Tuning an antibody Fv against a bacterial ribosome-associated protein

The starting design is an antibody Fv that sits across a lysine- and arginine-rich loop of a bacterial ribosome-associated protein, with VL also reaching the neighbouring helices. All structures and binding changes here are computed, and none has been checked by experiment.

Target: MSEFTLNSGDEYIELYKVLKAEGMTSAGAEAKHAIAEGLVLVNNEVETRKRKKLLPGDLVSFNGETVKIVAAQ

Starting design: VH: QVQLVQSGAEVKKPGASVKVSCKASGYTFTKYEIEWVRQAPRQGLEWMGEIDPSRGDTRLNQKFKDRVTMTRDTSTSTVYMELSSLRSEDTAVYYCARDEAVEGLDYWGQGTLVTVSS VL: DIVMTQTPLSLSVTPGQPASISCRSSQSLVEDDDDAELYWYLHKPGQPPQLLIYEVSNRASGVPDRFSGSGSGTDFTLKISRVEAEDVGVYYCMQATEYPFTFGGGTKVEIK

A model of the two together, with the target as the first chain:
Amino acid sequence: MSEFTLNSGDEYIELYKVLKAEGMTSAGAEAKHAIAEGLVLVNNEVETRKRKKLLPGDLVSFNGETVKIVAAQ
Amino acid sequence: QVQLVQSGAEVKKPGASVKVSCKASGYTFTKYEIEWVRQAPRQGLEWMGEIDPSRGDTRLNQKFKDRVTMTRDTSTSTVYMELSSLRSEDTAVYYCARDEAVEGLDYWGQGTLVTVSS
Amino acid sequence: DIVMTQTPLSLSVTPGQPASISCRSSQSLVEDDDDAELYWYLHKPGQPPQLLIYEVSNRASGVPDRFSGSGSGTDFTLKISRVEAEDVGVYYCMQATEYPFTFGGGTKVEIK
């Protein structure tokens, strides 16, 4: 399970941006499509909202991979 | 079926606050955001902000500065919008609407008339 | 904020004739390589607004196929191929590409 560290000063990141930044999808359009089709889980539940706020401790799962959101150090 | 039922009309004086409720039924309350939209007399629609009921986090239109607060109560499936320091230009019908992530605002409450008069 | 400009302000249409409503944004609504987040709502007298079109061109459930949406970038259009009495009301476009969400000023459609 990998981690996505929020940028300093950010309290959250939007779901589709995590998929893109972590390389879980190759492009933003692929991320938005996967989310809309119900292929992405947030905290083990289907999430269809591309701009869902993700906070430290949230888990994002897609295509067999899971990423944990962590606060900036 | 999906329903959003809002609290009744209110009459307020300038400087007061108003808190409008929106009770959701017929769907999983925490799965969808609720948007607040208002319409002043002879005016168009204006977005005020949104709330994610699962965690209570919000996005607010900066036009209202710090005058708007949105909260929710998951035990009653109800969201609230509070507008403070009311002015006469805040006289409007206030709507809540469910935000379906792909289709947008698919179900709307009946509207709540708030009248601000001296 | 993205400003949405609708034209015309009002239309008076003979029943059965087409109507066309324009919505123009102050900046491109194309986000990455996706469709614009552009919506159309109809506000009939005495009712809350109702969704007609989502993401430029997709009809919402129960919306008749005489309604169509098109456009890209900054220029969007709602067309009604044959206006019926039940279509009377004020039409609004809305963008949800970025916060705050913003509506056009509205287009009133009447039957003459």
């Amino acid at each position: 399970m990998s981690e996505f560290t929020l940028n300093s000063g950010d309290e959250y990141i939007e779901l589709y941006k995590v998929l893109k930044a972590e390389g879980m999808t190759s492009a933003g359009a692929e991320a938005k499509h996967a989310i809309a089709e119900g292929l992405v889980l947030v905290n083990n539940e289907v999430e269809t909202r591309k701009r869902k706020k993700l906070l430290p401790g949230d888990l994002v799962s897609f295509n067999g991979e899971t990423v944990k959101i962590v606060a900036a150090q | 079926q999906v329903q959003l039922v809002q609290s009744g009309a209110e009459v307020k004086k300038p400087g007061a606050s108003v808190k409008v409720s929106c009770k959701a039924s017929g769907y999983t309350f925490t799965k969808y955001e609720i948007e607040w939209v208002r319409q002043a007399p002879r005016q168009g629609l204006e977005w005020m902000g949104e709330i994610d009921p699962s965690r209570g986090d919000t996005r607010l239109n900066q036009k209202f500065k710090d005058r708007v607060t949105m909260t929710r109560d998951t035990s009653t499936s109800t969201v609230y919008m509070e507008l403070s320091s009311l002015r006469s230009e805040d006289t409007a019908v206030y709507y809540c609407a469910r935000d379906e992530a792909v289709e947008g605002l698919d179900y709307w409450g009946q509207g709540t008339l708030v009248t601000v008069s001296s | 904020d993205i400003v949405m400009t609708q034209t015309p302000l009002s239309l008076s249409v003979t029943p059965g004739q087409p109507a066309s409503i324009s919505c123009r944004s102050s900046q491109s609504l194309v986000e990455d390589d996706d469709d614009a987040e552009l919506y159309w709502y109809l506000h009939k007298p005495g009712q809350p607004p109702q969704l007609l079109i989502y993401e430029v061109s997709n009809r919402a459930s129960g919306v008749p196929d005489r309604f169509s949406g098109s456009g890209s970038g900054t220029d969007f259009t709602l067309k009604i191929s044959r206006v019926e009495a039940e279509d009377v009301g004020v039409y609004y476009c809305m963008q949800a590409t970025e916060y705050p969400f913003t509506f056009g000023g509205g287009t009133k459609v009447e039957i003459k």

Numbering is sequential along each chain. Antibody residues are marked VH or VL, and unmarked residues are the target's. VH meets Arg49, Lys52 and Lys53, while the acidic CDR-L1 loop of VL meets Tyr16, Lys32, Lys50 and Arg51. Each candidate is built on and compared with the baseline, the best design so far.

The first candidate is VH p.Asp57Gly + VL p.Asp33Glu. VH Asp57, in CDR-H2, rests against Lys53, and VL Asp33, in CDR-L1, hydrogen-bonds to the Ala29 backbone. The pair is predicted to impair binding. The glycine loses contact and the glutamate only grazes Ala27 and Ala29. VL Asp34 takes over the backbone bond, but VL Glu31 loses Tyr16, so the compensation seems incomplete.

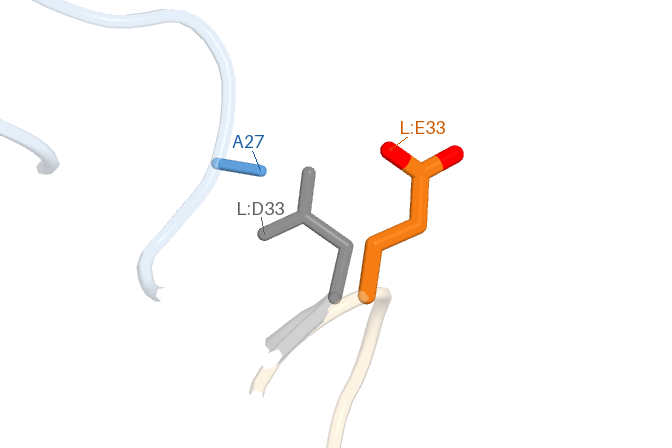
VL p.Asp33Glu beside Ala27, with the old side chain gray, the new one orange and the target blue. In every panel, a dashed line is a polar contact in that particular model; the text goes by what most predictions agree on, which may be fewer bonds.

Next is VH p.Ser54Gln + VL p.Glu37Val. The CDR-H2 serine hydrogen-bonds to Lys52, and the CDR-L1 glutamate forms salt bridges with Lys50 and Arg51. The result is a predicted loss. Neither replacement holds a contact, and VH Ala101 leaves Arg49. Valine probably suits this charged patch poorly, though either substitution could be responsible.

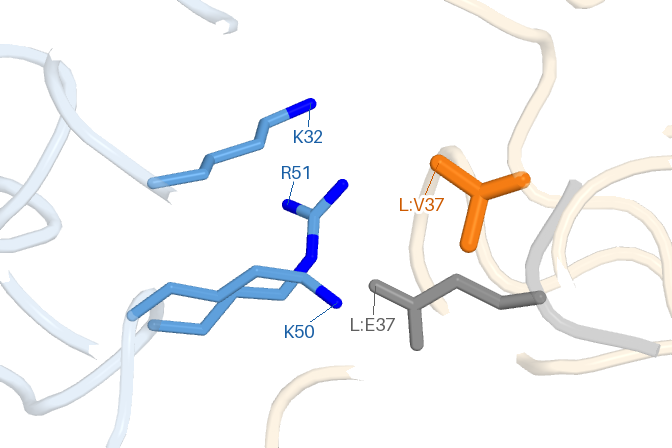
VL p.Glu37Val with target Lys32, Lys50 and Arg51.

VH p.Glu33Lys + VL p.Thr97Ala changes a CDR-H1 glutamate paired with Arg49 and a CDR-L3 threonine with no lasting contact. It is predicted to be severely damaging. No reliable bound arrangement emerges, so contacts cannot be read, but repulsion between the new lysine and Arg49 is a plausible cause.

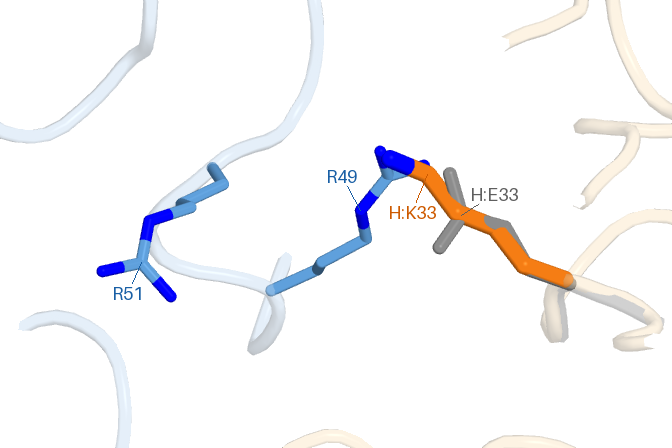
VH p.Glu33Lys with target Arg49 and Arg51.

In VH p.Ala101Val + VL p.Glu31Arg, the original CDR-H3 alanine lies against Arg49, while the CDR-L1 glutamate bonds to Tyr16 and pairs with Lys32. This candidate is predicted to diminish binding. The Fv shifts, and the valine nestles among Lys32, Ala36, Thr48, Arg49 and Lys50, while the arginine merely brushes Tyr16 and Lys17. Reversing a charge near lysines may outweigh the added packing.

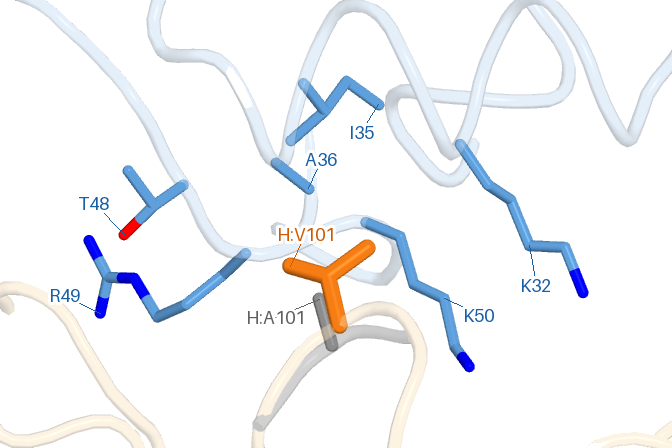
VH p.Ala101Val with target Lys32, Ile35, Ala36, Thr48, Arg49 and Lys50.

VH p.Asp57Phe + VH p.Ala101Lys replaces residues touching Lys53 and Arg49, respectively. A large loss is predicted, and the complex cannot be modelled with confidence. Another positive charge beside the basic loop may be unfavourable, although the phenylalanine could also contribute.

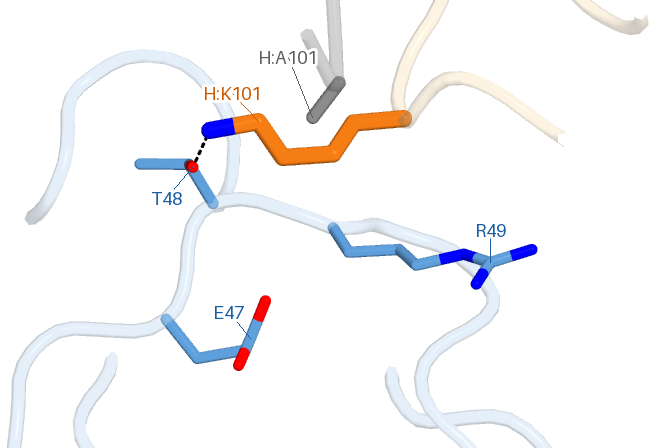
VH p.Ala101Lys with target Glu47, Thr48 and Arg49.

VH p.Asp52Ser + VL p.Thr97Val alters a CDR-H2 aspartate that bridges Arg49 and Lys52, along with the unengaged CDR-L3 threonine. It is predicted to be harmful. The serine hardly reaches Arg49 and the valine finds no partner. VL Tyr99 gains a hydrogen bond to Glu14, apparently too little to replace the salt bridges.

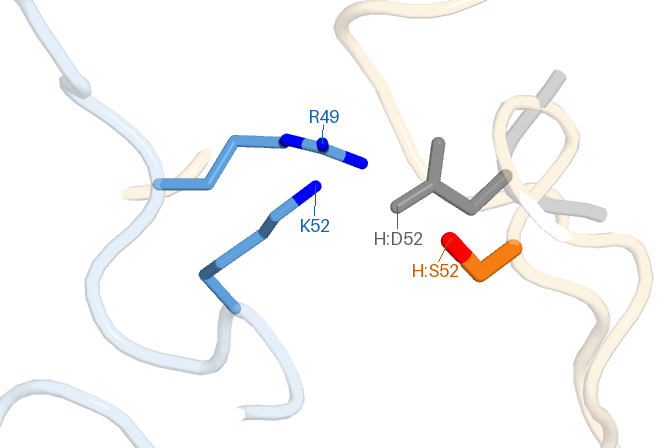
VH p.Asp52Ser with target Arg49 and Lys52.

VL p.Val30Leu + VL p.Glu37Asp stays within CDR-L1, where the valine has no stable contact and the glutamate pairs with Lys50 and Arg51. The combination is predicted to be tolerated, with no clear gain, and is not kept. The leucine stays unengaged, the aspartate pairs with Lys32 and Arg51, and VL Asp33 picks up Lys20. With several basic neighbours, a shorter acid seems able to find partners too.

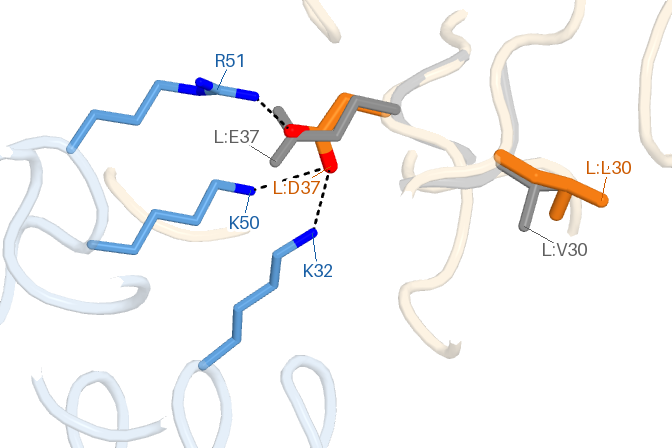
VL p.Val30Leu + VL p.Glu37Asp with target Lys32, Lys50 and Arg51.

Both residues changed in VH p.Asp57Tyr + VH p.Thr58Glu contact Lys53, the aspartate by packing and the threonine through its backbone. This is predicted to impair binding. The tyrosine lies against Glu11, Tyr12 and Lys53 and hydrogen-bonds to Glu11, but the backbone bond at VH 58 disappears, as does the bond from VL Glu31 to Tyr16. Those losses may matter more than the added aromatic surface.

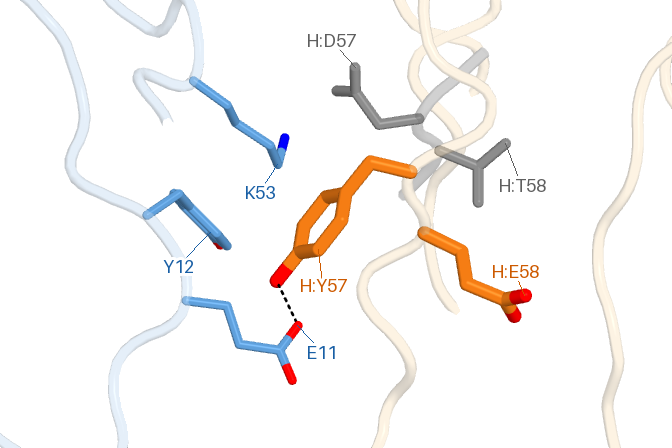
VH p.Asp57Tyr + VH p.Thr58Glu with target Glu11, Tyr12 and Lys53.

VL p.Asp32Glu + VL p.Glu37Gln lengthens an acid that skims Lys20 and Gly28 and neutralizes the one paired with Lys50 and Arg51. It is predicted to be harmless, and the baseline stands. The backbone of VL Glu32 bonds to Lys20, and the glutamine hydrogen-bonds to Tyr16, Lys50 and Arg51, while some VH contacts rearrange. Hydrogen bonding can apparently stand in for charge at VL 37.

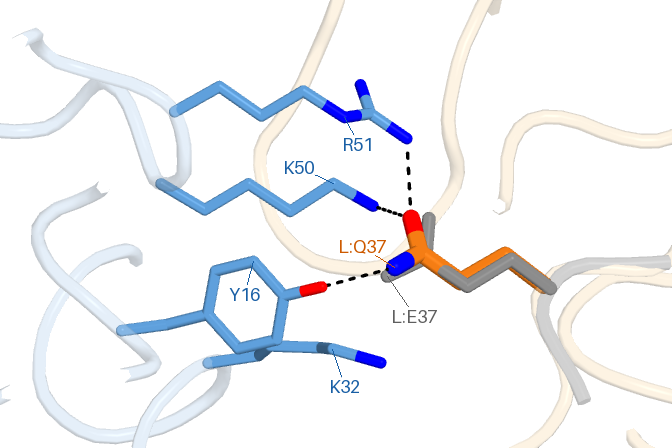
VL p.Glu37Gln with target Tyr16, Lys32, Lys50 and Arg51.

VL p.Asp34Ser + VL p.Glu37Asp changes an aspartate lightly touching Ala29 and the same partner of Lys50 and Arg51. Predicted binding is essentially unchanged, so neither is carried forward. The serine fits against Gly28 and Ala29, and the new aspartate reaches Lys32, Lys50 and Arg51, probably preserving the charge pairing.

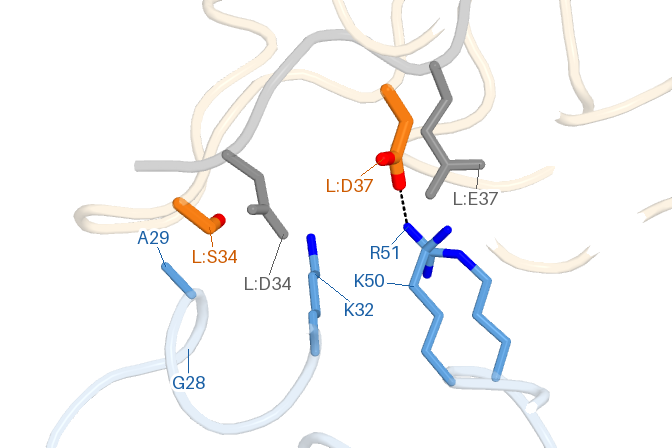
VL p.Asp34Ser + VL p.Glu37Asp with target Gly28, Ala29, Lys32, Lys50 and Arg51.

VH p.Glu33Asp + VL p.Val30Leu shortens the acid paired with Arg49 and enlarges the unengaged CDR-L1 valine. It is predicted to boost binding greatly and becomes the baseline. The aspartate keeps the salt bridge, the leucine still has no partner, and VH Val102 now meets Ala36. Since the leucine also appeared in a neutral candidate, a better fit of the shorter acid is the likelier cause. Neither is tested alone, however, and the contacts hardly explain so large a change.

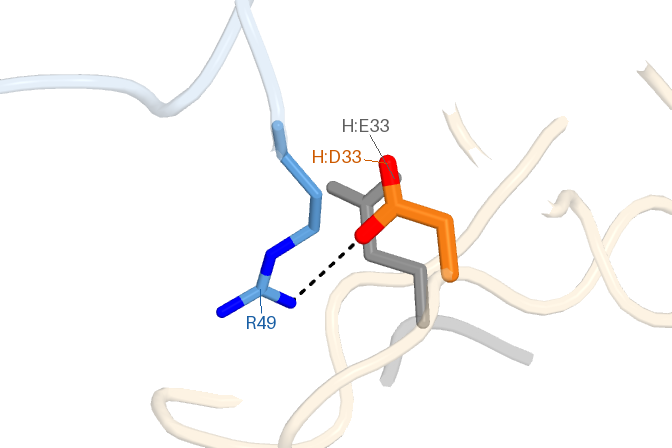
VH p.Glu33Asp with target Arg49.

On this baseline comes VH p.Lys31Leu + VH p.Ala101Leu. The CDR-H1 lysine bonds through its backbone to Arg49, while the alanine touches Arg49 and makes a backbone bond to Lys50. The pair is predicted to be very harmful. With no dependable model of the complex, contacts cannot show which leucine is responsible.

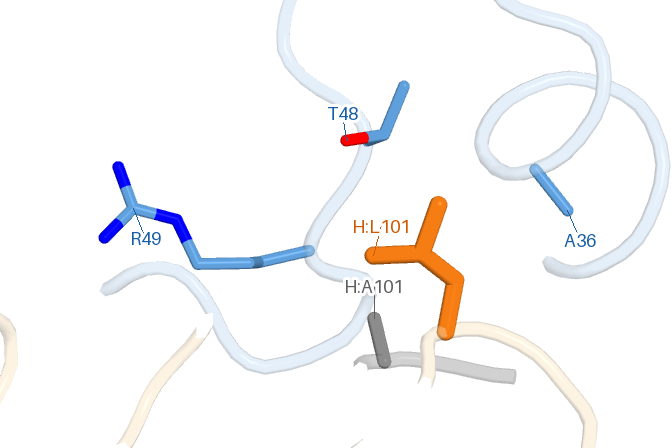
VH p.Ala101Leu with target Ala36, Thr48 and Arg49.

VH p.Thr30Trp + VL p.Asp32Trp replaces a CDR-H1 threonine whose backbone bonds to Arg49 and an aspartate now paired with Lys20. It is predicted to diminish binding sharply. VH Trp30 scarcely meets Arg49, and VL Trp32 leans on Lys20 without a salt bridge. CDR-H2 gains some contacts, but VH Thr58 loses Lys53 and VH Arg59 loses Glu14 and Arg51, suggesting that the bulky rings disturb the wider interface.

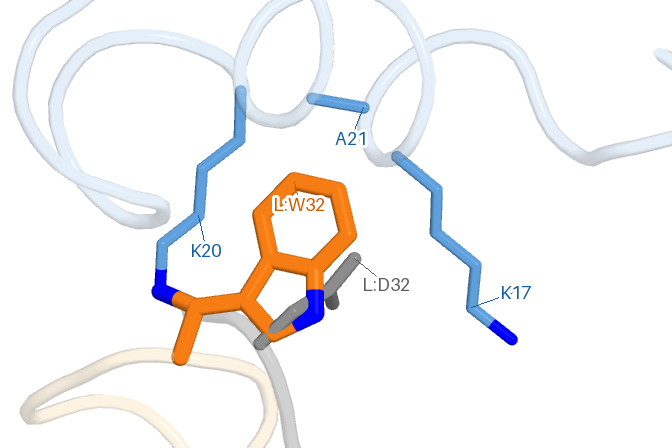
VL p.Asp32Trp with target Lys17, Lys20 and Ala21.

VH p.Asp99Leu + VH p.Ala101Leu changes two CDR-H3 residues, an aspartate without a steady partner and the alanine contacting Arg49 and Lys50. This is predicted to improve binding, and both are carried forward. VH Leu99 stays unengaged, while VH Leu101 settles against Lys32, Ile35, Ala36, Thr48 and Lys50. VL Glu55 gains a salt bridge to Lys32, and VH Val102 leaves Ala36. VH Leu101 plausibly covers a nonpolar patch that includes the lysines' hydrocarbon stems. Its earlier result may therefore reflect the loss of VH Lys31, or a need for the accompanying change at VH 99.

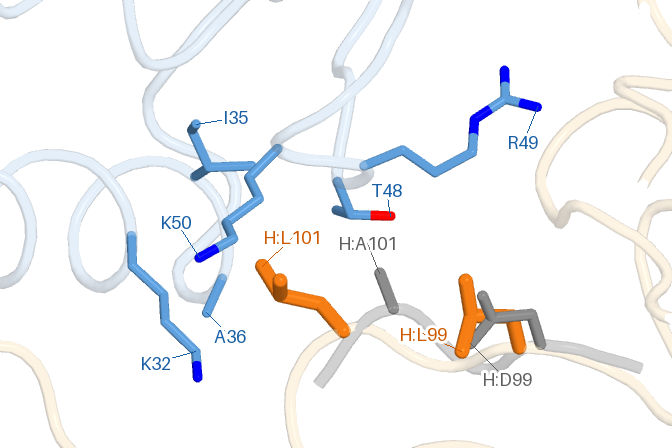
VH p.Asp99Leu + VH p.Ala101Leu with target Lys32, Ile35, Ala36, Thr48, Arg49 and Lys50.

In VH p.Lys31Met + VH p.Asp57Tyr, the outgoing lysine now pairs with Glu45 and bonds to the Val46 backbone, besides its own backbone bond to Arg49. The aspartate only grazes Lys53. The outcome is a large predicted loss, with no trustworthy placement of the Fv. Methionine cannot reproduce the lysine's polar side-chain contacts, which may explain part of it, but every candidate altering VH Asp57 also fares poorly.

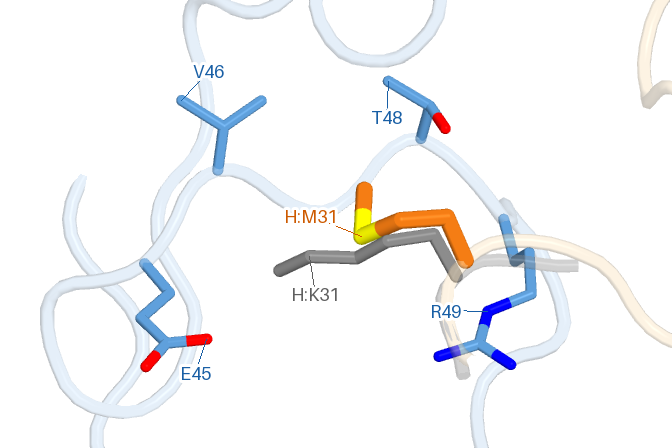
VH p.Lys31Met with target Glu45, Val46, Thr48 and Arg49.

The best design overall carries VH p.Glu33Asp + VH p.Asp99Leu + VH p.Ala101Leu + VL p.Val30Leu. It is predicted to bind far better than the start, with a confidently modelled interface.

Final design: VH: QVQLVQSGAEVKKPGASVKVSCKASGYTFTKYDIEWVRQAPRQGLEWMGEIDPSRGDTRLNQKFKDRVTMTRDTSTSTVYMELSSLRSEDTAVYYCARLELVEGLDYWGQGTLVTVSS VL: DIVMTQTPLSLSVTPGQPASISCRSSQSLLEDDDDAELYWYLHKPGQPPQLLIYEVSNRASGVPDRFSGSGSGTDFTLKISRVEAEDVGVYYCMQATEYPFTFGGGTKVEIK

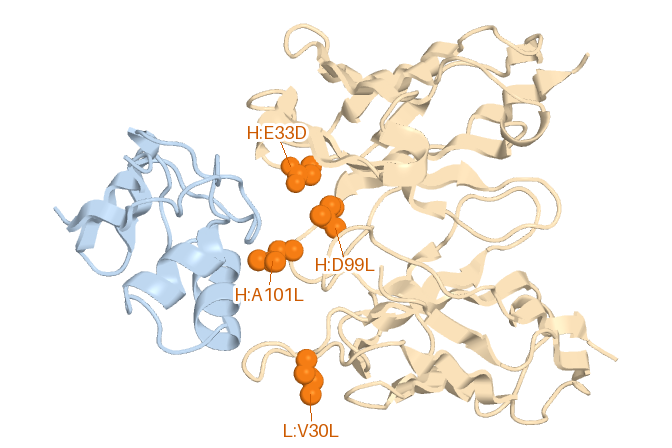
The final complex, with the target pale blue, the Fv pale orange and the substituted side chains as orange spheres.

For this target, the predictions favor acids around the basic loop: VH Asp33 and VH Asp52 at Arg49, with the latter also holding Lys52. VL 37 accepts glutamate, aspartate or glutamine near Arg51, while VL Glu31, VL Asp32 and VL Glu55 engage Tyr16, Lys20 and Lys32, respectively. Positive side chains fit where they have acidic partners, as VH Lys31 does with Glu45, VH Arg55 with Asp58 and VH Arg59 with Glu14. Within this polar interface, the predictions favor leucine at VH 101 against Ile35 and Ala36, together with leucine at VH 99.

Because substitutions come in pairs, the cautions are inferences. The predictions argue against reversing the charge at VH 33 or VL 31, putting lysine at VH 101, stripping the polar contacts of VH 52 or VL 37, replacing VH Lys31 or VH Asp57, and crowding VH 30 and VL 32 with tryptophan.